# Nanobody designs against a RelE/ParE family toxin

The target is a type II toxin-antitoxin system RelE/ParE family toxin from Alphaproteobacteria.

Target sequence: MTRALKFRPAARRNVKRLAVFLGEAPESIADALIRKLENETDRLRRTPFIGRPLRDTPLREWITRYGRSAYVIRYTVSDKAVTIVRLWHGKENRPR

Starting nanobody, numbered sequentially along the chain: QVQLVESGGGLVQAGGSLRLSCAASGRNLYNYSMGWFRQAPGKEREFVAAINSRDGSTYYADSVKGRFTISRDNAKNTVYLQMNSLKPEDTAVYYCAAMLLSSTTFGEDYFDYWGQGTQVTVSS

Predicted starting complex, target first:
Amino acid sequence: MTRALKFRPAARRNVKRLAVFLGEAPESIADALIRKLENETDRLRRTPFIGRPLRDTPLREWITRYGRSAYVIRYTVSDKAVTIVRLWHGKENRPR
Amino acid sequence: QVQLVESGGGLVQAGGSLRLSCAASGRNLYNYSMGWFRQAPGKEREFVAAINSRDGSTYYADSVKGRFTISRDNAKNTVYLQMNSLKPEDTAVYYCAAMLLSSTTFGEDYFDYWGQGTQVTVSS
Repeated sequence: MTRALKFRPAARRNVKRLAVFLGEAPESIADALIRKLENETDRLRRTPFIGRPLRDTPLREWITRYGRSAYVIRYTVSDKAVTIVRLWHGKENRPR
Repeated sequence: QVQLVESGGGLVQAGGSLRLSCAASGRNLYNYSMGWFRQAPGKEREFVAAINSRDGSTYYADSVKGRFTISRDNAKNTVYLQMNSLKPEDTAVYYCAAMLLSSTTFGEDYFDYWGQGTQVTVSS
């Protein structure tokens, strides 16, 4: 049994911001980034402990790079699910 | 700019069939979970069907189960809604939508890109 992949509401809002940005990007760049992020989130679902644990929290963080950009995925792990809590481009202010 | 364009709508008698198509320019649909929604006059837009990008599993509203089938042809970059045994209450504008970074939850809020809609009218 593989874990489900879920997104918290804040993470869906992060994705909505990304979707707006990518809607204006060149097709080849947008497609490649979308494919990368889909693959990386699926990788976290299958092998969730590759992300570094964040001190004093139940959260883990996985940083994925695409070209000169970095995307940070903050998530939690349970027996049944990997839950994406936040997702952002490396240039954005991180919530604390 | 992501552009989803629906086609295949029209007028059909009750009991008939239609196949709606959703094509994209500017993006490859294979990376998105895809859905169909519909809106009848004076009603809120409602979920009809979805197909998950990760494993191809399909989901349907209870009102259309057994009558409608969602499918995808990645080579044609097109998503279909096969609608059989149509009823007057299926009359609506049908919208195609795409979800960036898939989940199993199919609320309207989770879909990021939307088409302009195609009219389906089912006469008695």

All structures and mutation effects here come from computation, not from experiment.

## Design 1

The nanobody's Leu100, in CDR3, packs against target Val15, Leu18, Ala19 and Ile34, while its Phe111 makes a backbone hydrogen bond to target Lys16. What happens with alanine in place of Leu100 and serine in place of Phe111?

Prediction: The design is predicted to bind much more weakly, and no reliable pose emerges. Alanine probably underfills the hydrophobic patch, though either mutation could be responsible. The starting nanobody remains the working design.

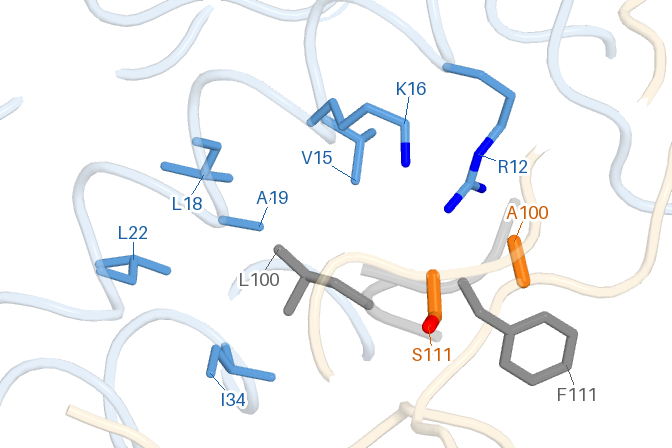
Ala100 and Ser111 overlaid on the earlier pose near target Val15, Lys16 and Ile34, with old side chains gray, new ones orange and target residues blue. The close-ups each come from a single predicted structure, whose polar contacts are dashed; the text goes by what most predictions agree on, which may be fewer bonds.

## Design 2

Arg54, in CDR2, forms salt bridges with target Glu38 and Asp42. What does tyrosine in place of Arg54 do?

Prediction: Predicted binding is unchanged, so Arg54 stays. Tyrosine packs against target Glu38, Asn39 and Asp42, perhaps offsetting the lost salt bridges.

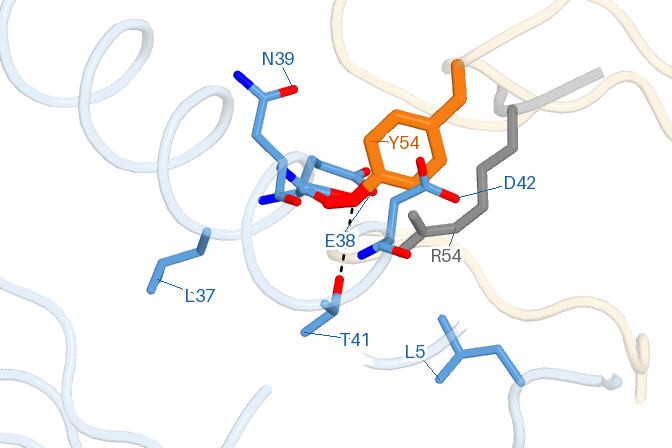
Tyrosine in place of Arg54, near target Glu38, Asn39 and Asp42.

## Design 3

Arg27, in CDR1, hydrogen-bonds to the target's Leu22 backbone, and Ser53, in CDR2, grazes target Glu38. How do valine in place of Arg27 and histidine in place of Ser53 fare?

Prediction: The predicted effect is neutral, and neither is kept. Val27 makes little contact while His53 packs on target Glu38, so loss and gain may cancel.

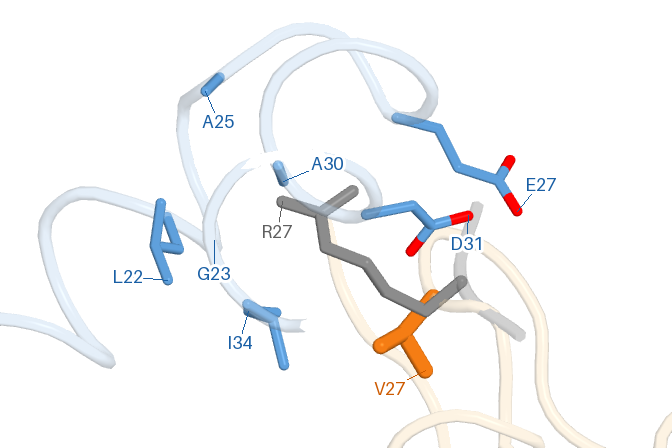
Valine in place of Arg27, near target Leu22, Glu27 and Ala30.

## Design 4

Asn28, in CDR1, hydrogen-bonds to target Asp31. Does threonine in place of Asn28 matter?

Prediction: Predicted binding is unchanged, probably because threonine makes the same bond. Asn28 stays.

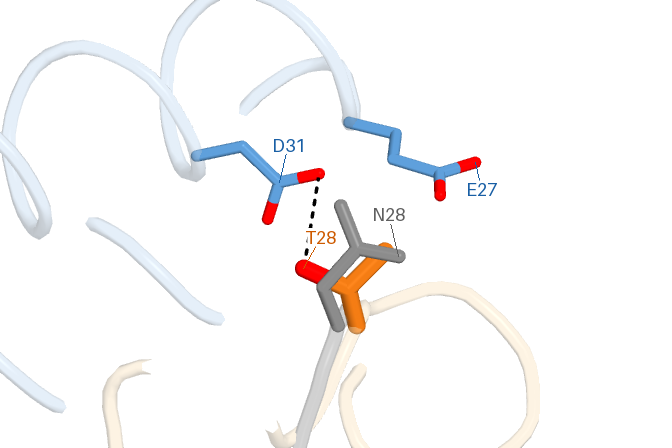
Threonine in place of Asn28, near target Glu27 and Asp31.

## Design 5

Arg27 touches target Leu22 and Ala30, and Ser102, in CDR3, hydrogen-bonds to target Glu38 through backbone and side chain. What follows from tyrosine in place of Arg27 and glycine in place of Ser102?

Prediction: Predicted binding is greatly reduced, with no dependable pose, and both are dropped. Glycine lacks the hydroxyl and may loosen the loop, but tyrosine could also contribute.

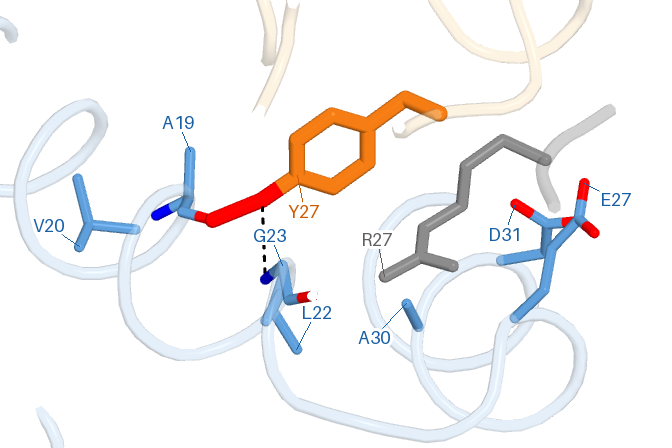
Tyrosine in place of Arg27, near target Leu22, Glu27 and Ala30.

## Design 6

Arg54 pairs with the target's acidic Glu38 and Asp42. What about lysine in place of Arg54?

Prediction: The predicted effect is neutral, and arginine stays. Lysine hydrogen-bonds to target Asn39 and packs on Asp42, suggesting the salt bridges are dispensable in this design.

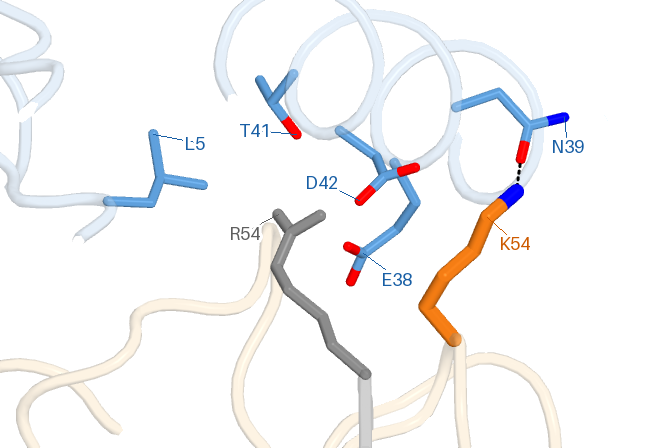
Lysine in place of Arg54, near target Glu38, Asn39 and Asp42.

## Design 7

Asn31, in CDR1, rests on target Ile34, while Thr104, in CDR3, has no lasting contact. What comes of valine in place of Asn31 and glutamate in place of Thr104?

Prediction: This design is predicted to bind more tightly and becomes the working design. Val31 packs on target Ile34 and Arg35, and Glu104 hydrogen-bonds to the backbone of Leu5 in a target strand. Either the nonpolar packing or the new bond could explain the gain.

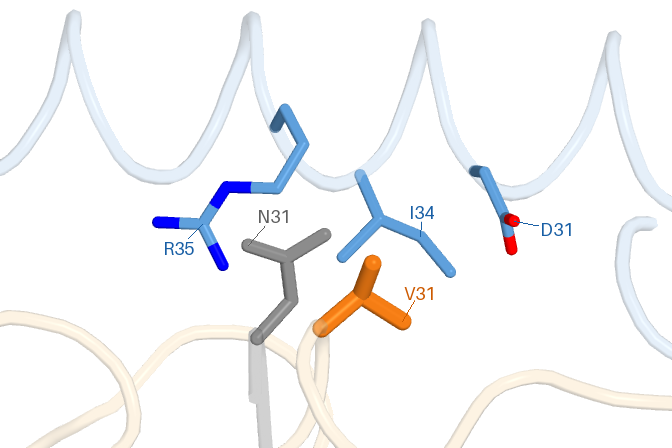
Valine in place of Asn31, near target Asp31, Ile34 and Arg35.

## Design 8

In CDR3, Leu101 packs against target Phe7, Val15, Leu37 and Glu38, and Tyr113 against target Ala19. How do lysine in place of Leu101 and glycine in place of Tyr113 affect binding?

Prediction: The predicted effect is strongly negative, leaving no reliable pose, and neither is kept. Burying a charge among hydrophobic residues is probably costly, and losing the tyrosine ring may add to that.

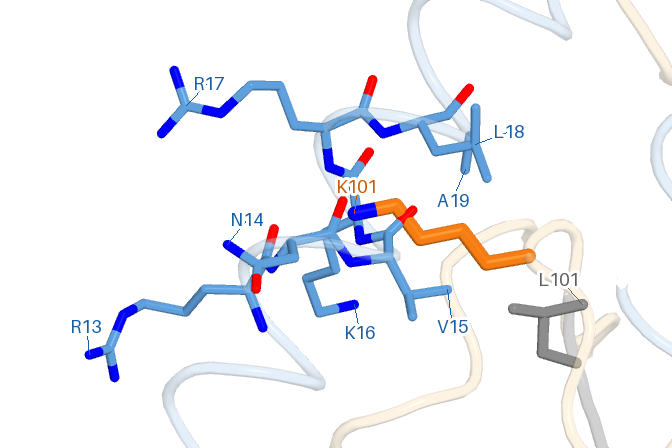
Lysine in place of Leu101, overlaid on the earlier pose near target Val15, Lys16 and Leu18.

## Design 9

Asp109, in CDR3, makes a backbone hydrogen bond to target Lys16. What does glutamine in place of Asp109 change?

Prediction: Predicted binding is reduced, so aspartate stays. The backbone bond survives, leaving contacts no help as an explanation; negative charge may simply suit this basic part of the target.

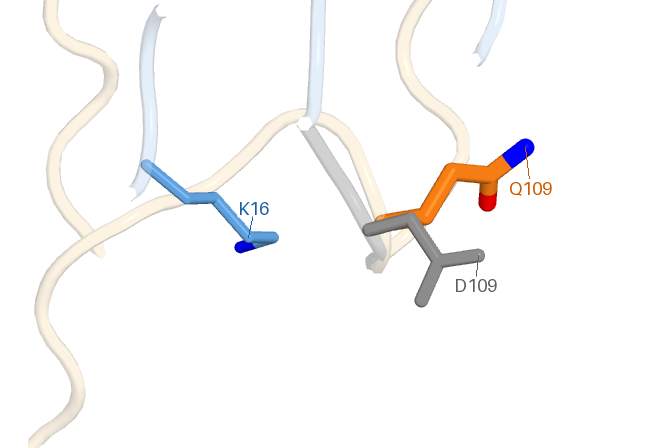
Glutamine in place of Asp109, near target Lys16.

## Design 10

Asp112, in CDR3, forms salt bridges with target Arg12 and Lys16. How does phenylalanine in place of Asp112 fare?

Prediction: The design is predicted to bind more weakly and is set aside. The ring packs on target Val15 and Lys16, and the nanobody's Asp109 now pairs with target Arg12, but this apparently cannot replace both salt bridges.

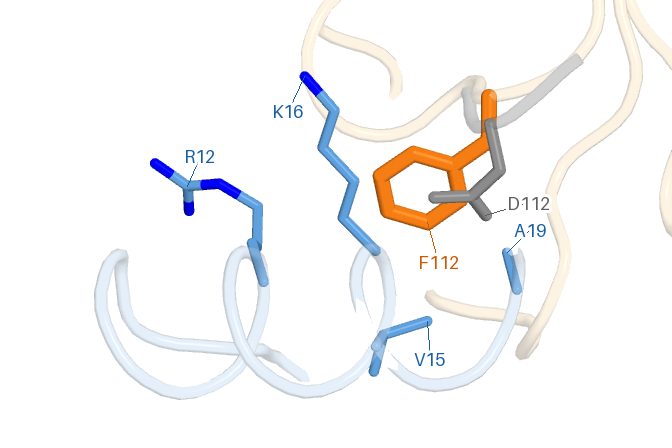
Phenylalanine in place of Asp112, near target Arg12, Val15 and Lys16.

## Design 11

Leu101 lies against target Phe7, Val15 and Leu37, and Ser102 hydrogen-bonds to target Glu38. What happens with histidine in place of Leu101 and valine in place of Ser102?

Prediction: Predicted binding is sharply reduced, no trustworthy pose is found, and both are discarded. Histidine brings polarity to a hydrophobic site and valine removes a hydroxyl; either might be the cause.

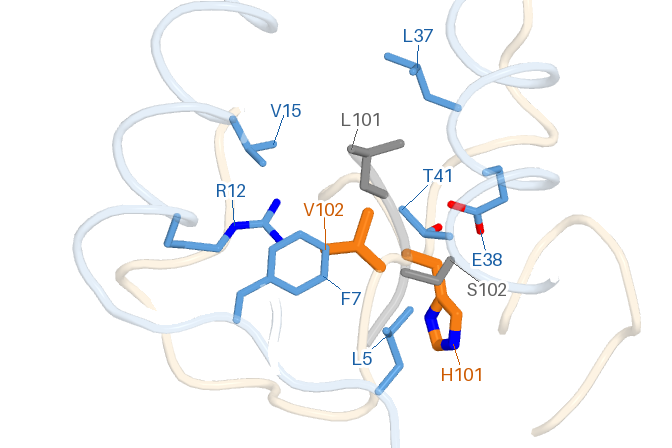
His101 and Val102 overlaid on the earlier pose near target Phe7, Leu37 and Glu38.

## Design 12

Tyr30, in CDR1, now only brushes target Arg35, and Thr105, in CDR3, has no stable contact. What results from serine in place of Tyr30 and aspartate in place of Thr105?

Prediction: Predicted binding is improved, and both join the working design. Ser30 hydrogen-bonds to target Arg35, and Asp105 forms a salt bridge with target Lys6. Together these seem to outweigh the hydrogen bonds that the nanobody's Asn28 loses.

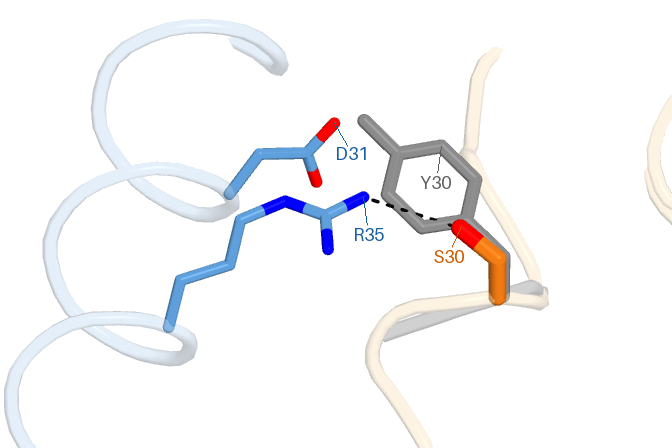
Serine in place of Tyr30, near target Asp31 and Arg35.

## Design 13

Asn52, in CDR2, makes no lasting contact with the target. What does leucine in place of Asn52 do?

Prediction: The predicted effect is positive, and Leu52 enters the working design. It makes no lasting contact either, so the benefit is probably indirect, perhaps through loop shape. Nearby Arg54 gains a backbone hydrogen bond to target Glu38 and packs on target Arg45.

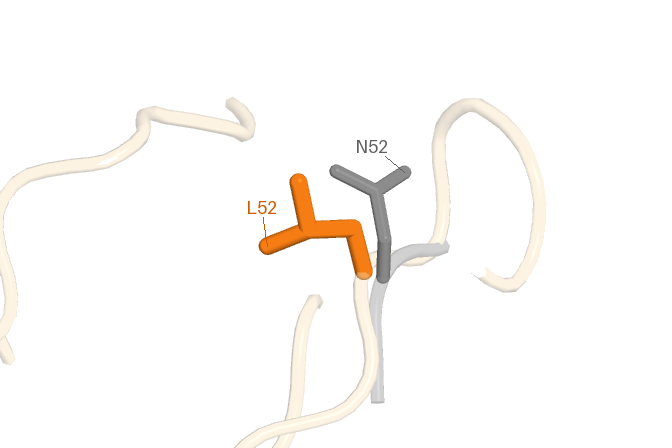
Leucine in place of Asn52, with no target residue close enough to draw.

## Design 14

Arg54 now pairs with target Asp42 and lies near Arg45, while Phe111 bonds through its backbone to target Lys16. What about glutamate in place of Arg54 and tryptophan in place of Phe111?

Prediction: The design is predicted to bind much more weakly, and neither is kept. Glu54 pairs with target Arg45 but sits close to acidic Glu38 and Asp42, which probably repel it. Trp111 retains the backbone bond, though its bulk may also cost something.

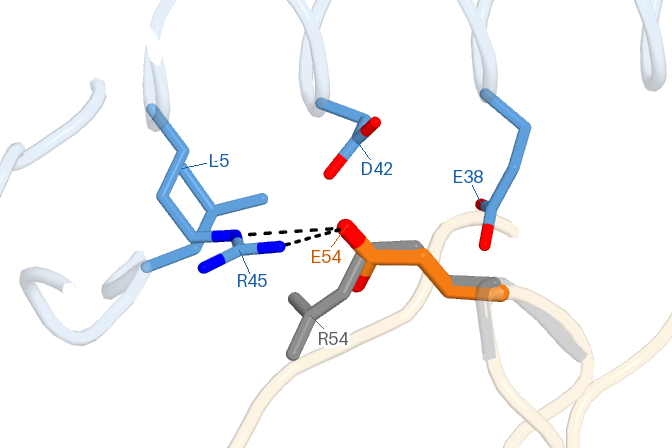
Glutamate in place of Arg54, near target Glu38, Asp42 and Arg45.

## Design 15

Tyr110, in CDR3, packs on target Arg12 and hydrogen-bonds to the target's Phe7 backbone; Tyr113 contacts target Ala19. Do phenylalanine in place of Tyr110 and aspartate in place of Tyr113 matter?

Prediction: Predicted binding is unchanged, and both tyrosines stay. Phe110 keeps only the packing, and Asp113 loses contact. New contacts elsewhere, including a salt bridge from Arg27 to target Asp31, may compensate.

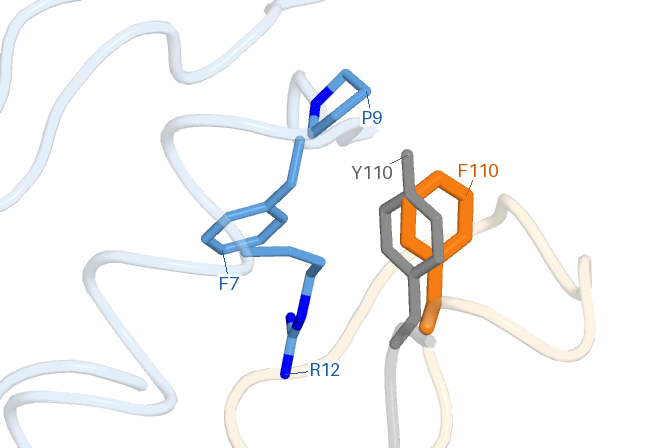
Phenylalanine in place of Tyr110, near target Phe7, Pro9 and Arg12.

## Design 16

Asn28 and Phe111 make backbone hydrogen bonds to target Glu27 and Lys16, respectively. What follows from aspartate in place of Asn28 and tryptophan in place of Phe111?

Prediction: The predicted effect is negative, so both are dropped. Asp28 gains a salt bridge with target Arg35, but Trp111 hardly reaches target Lys16, and Arg27 loses its bonds to the target backbone. Those losses may dominate, though neither mutation can be singled out.

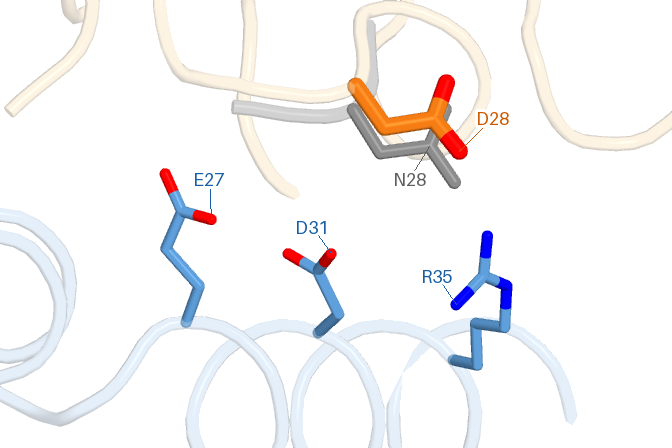
Aspartate in place of Asn28, near target Glu27, Asp31 and Arg35.

## Design 17

Arg54 contacts target Glu38, Asp42 and Arg45, and Ser102 hydrogen-bonds to target Glu38. How do lysine in place of Arg54 and histidine in place of Ser102 fare?

Prediction: Predicted binding is reduced, and the working design stands. His102 preserves the bonds to target Glu38 and adds packing on Leu5. Lys54 only hydrogen-bonds to target Asn39, so arginine's lost contacts are a plausible cause.

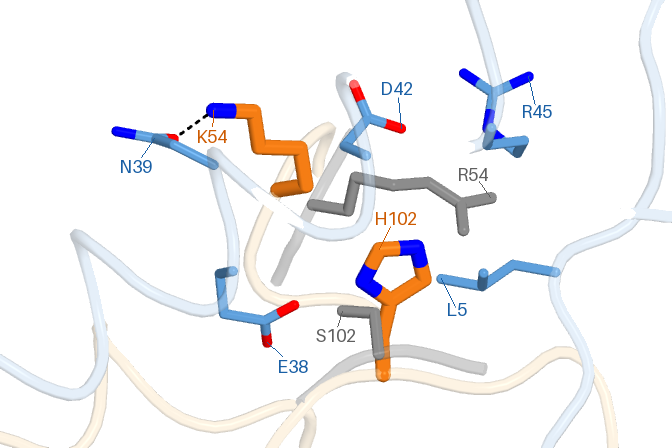
Lys54 and His102, near target Leu5, Glu38, Asn39 and Asp42.

## Design 18

Arg54 packs on target Asp42 and Arg45 and forms a salt bridge with Asp42. What does lysine in place of Arg54 do alone in this working design?

Prediction: It is predicted to bind more weakly, so arginine stays. Lysine keeps the salt bridge but loses the packing and the backbone bond to target Glu38. The same mutation was neutral in design 6, suggesting that arginine matters more in its new surroundings.

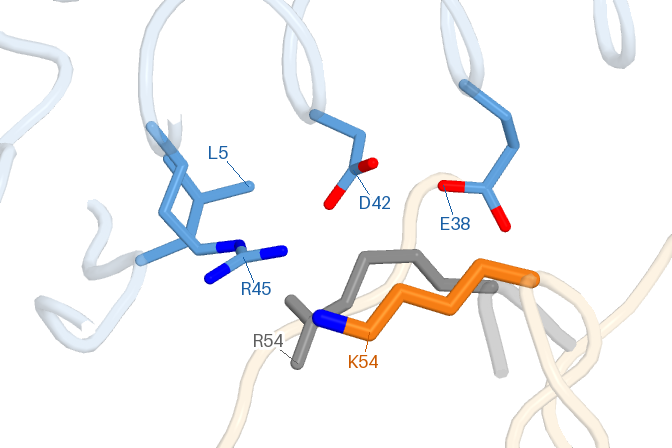
Lysine in place of Arg54, near target Glu38, Asp42 and Arg45.

## Design 19

Glu104 packs on target Ala4 and hydrogen-bonds to the target's Leu5 backbone. What happens with threonine in place of Glu104, restoring the starting residue?

Prediction: The predicted effect is strongly negative, and glutamate stays. Threonine keeps the bonds to target Leu5 but loses the Ala4 packing, and the nanobody's Gln1, Arg27 and Tyr32 each lose a contact. Glutamate's length or charge may steady the whole pose, though the contacts only partly explain so large a drop.

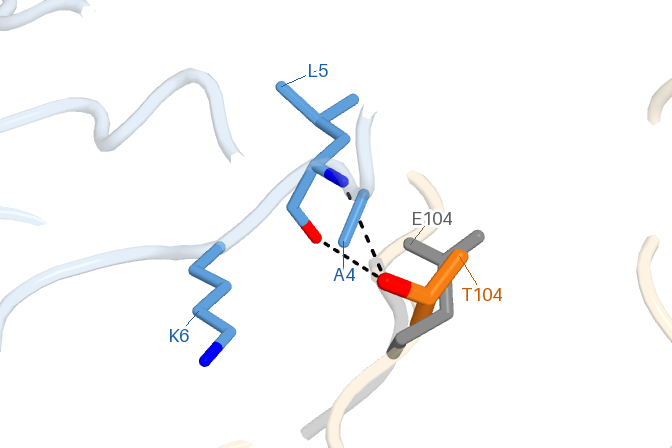
Threonine in place of Glu104, near target Ala4, Leu5 and Lys6.

## What this target wants

The best design overall is design 13, which carries Ser30, Val31, Leu52, Glu104 and Asp105 and is predicted to bind much more tightly than the starting nanobody.

Final sequence: QVQLVESGGGLVQAGGSLRLSCAASGRNLSVYSMGWFRQAPGKEREFVAAILSRDGSTYYADSVKGRFTISRDNAKNTVYLQMNSLKPEDTAVYYCAAMLLSSEDFGEDYFDYWGQGTQVTVSS

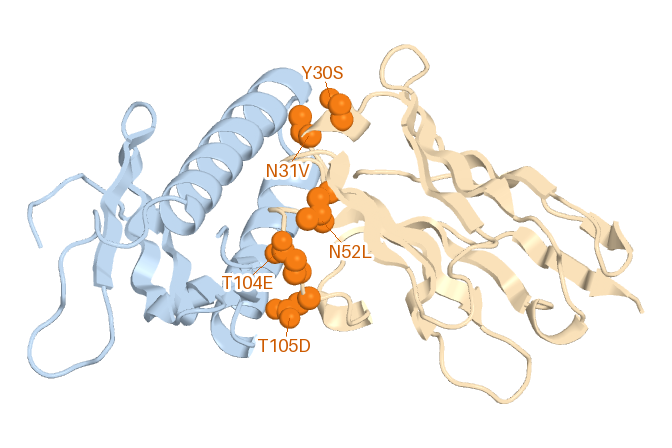
The final complex, with the target pale blue, the nanobody pale orange and side chains that differ from the start as orange spheres.

The predictions favor a hydrophobic CDR3 center, with Leu100 and Leu101 against target Phe7, Val15, Leu18, Ile34 and Leu37, followed by a hydrogen-bonding side chain at 102 for target Glu38. Around it they favor acidic residues: Glu104 and Asp105 along the target strand at Leu5 and Lys6, and Asp109 and Asp112 near target Arg12 and Lys16.

In CDR2, they favor leucine at 52 and, in that setting, arginine at 54 facing target Asp42. In CDR1, they favor a small polar residue at 30 and a nonpolar one at 31 near target Ile34 and Arg35, though each was tested only with a second mutation.

The predictions argue against removing the acidic side chains at 104, 109 or 112. With less certainty, since these mutations came in pairs, they also argue against shrinking Leu100, a polar or charged residue at 101, glycine or valine at 102, an acid at 54, and serine or tryptophan at 111.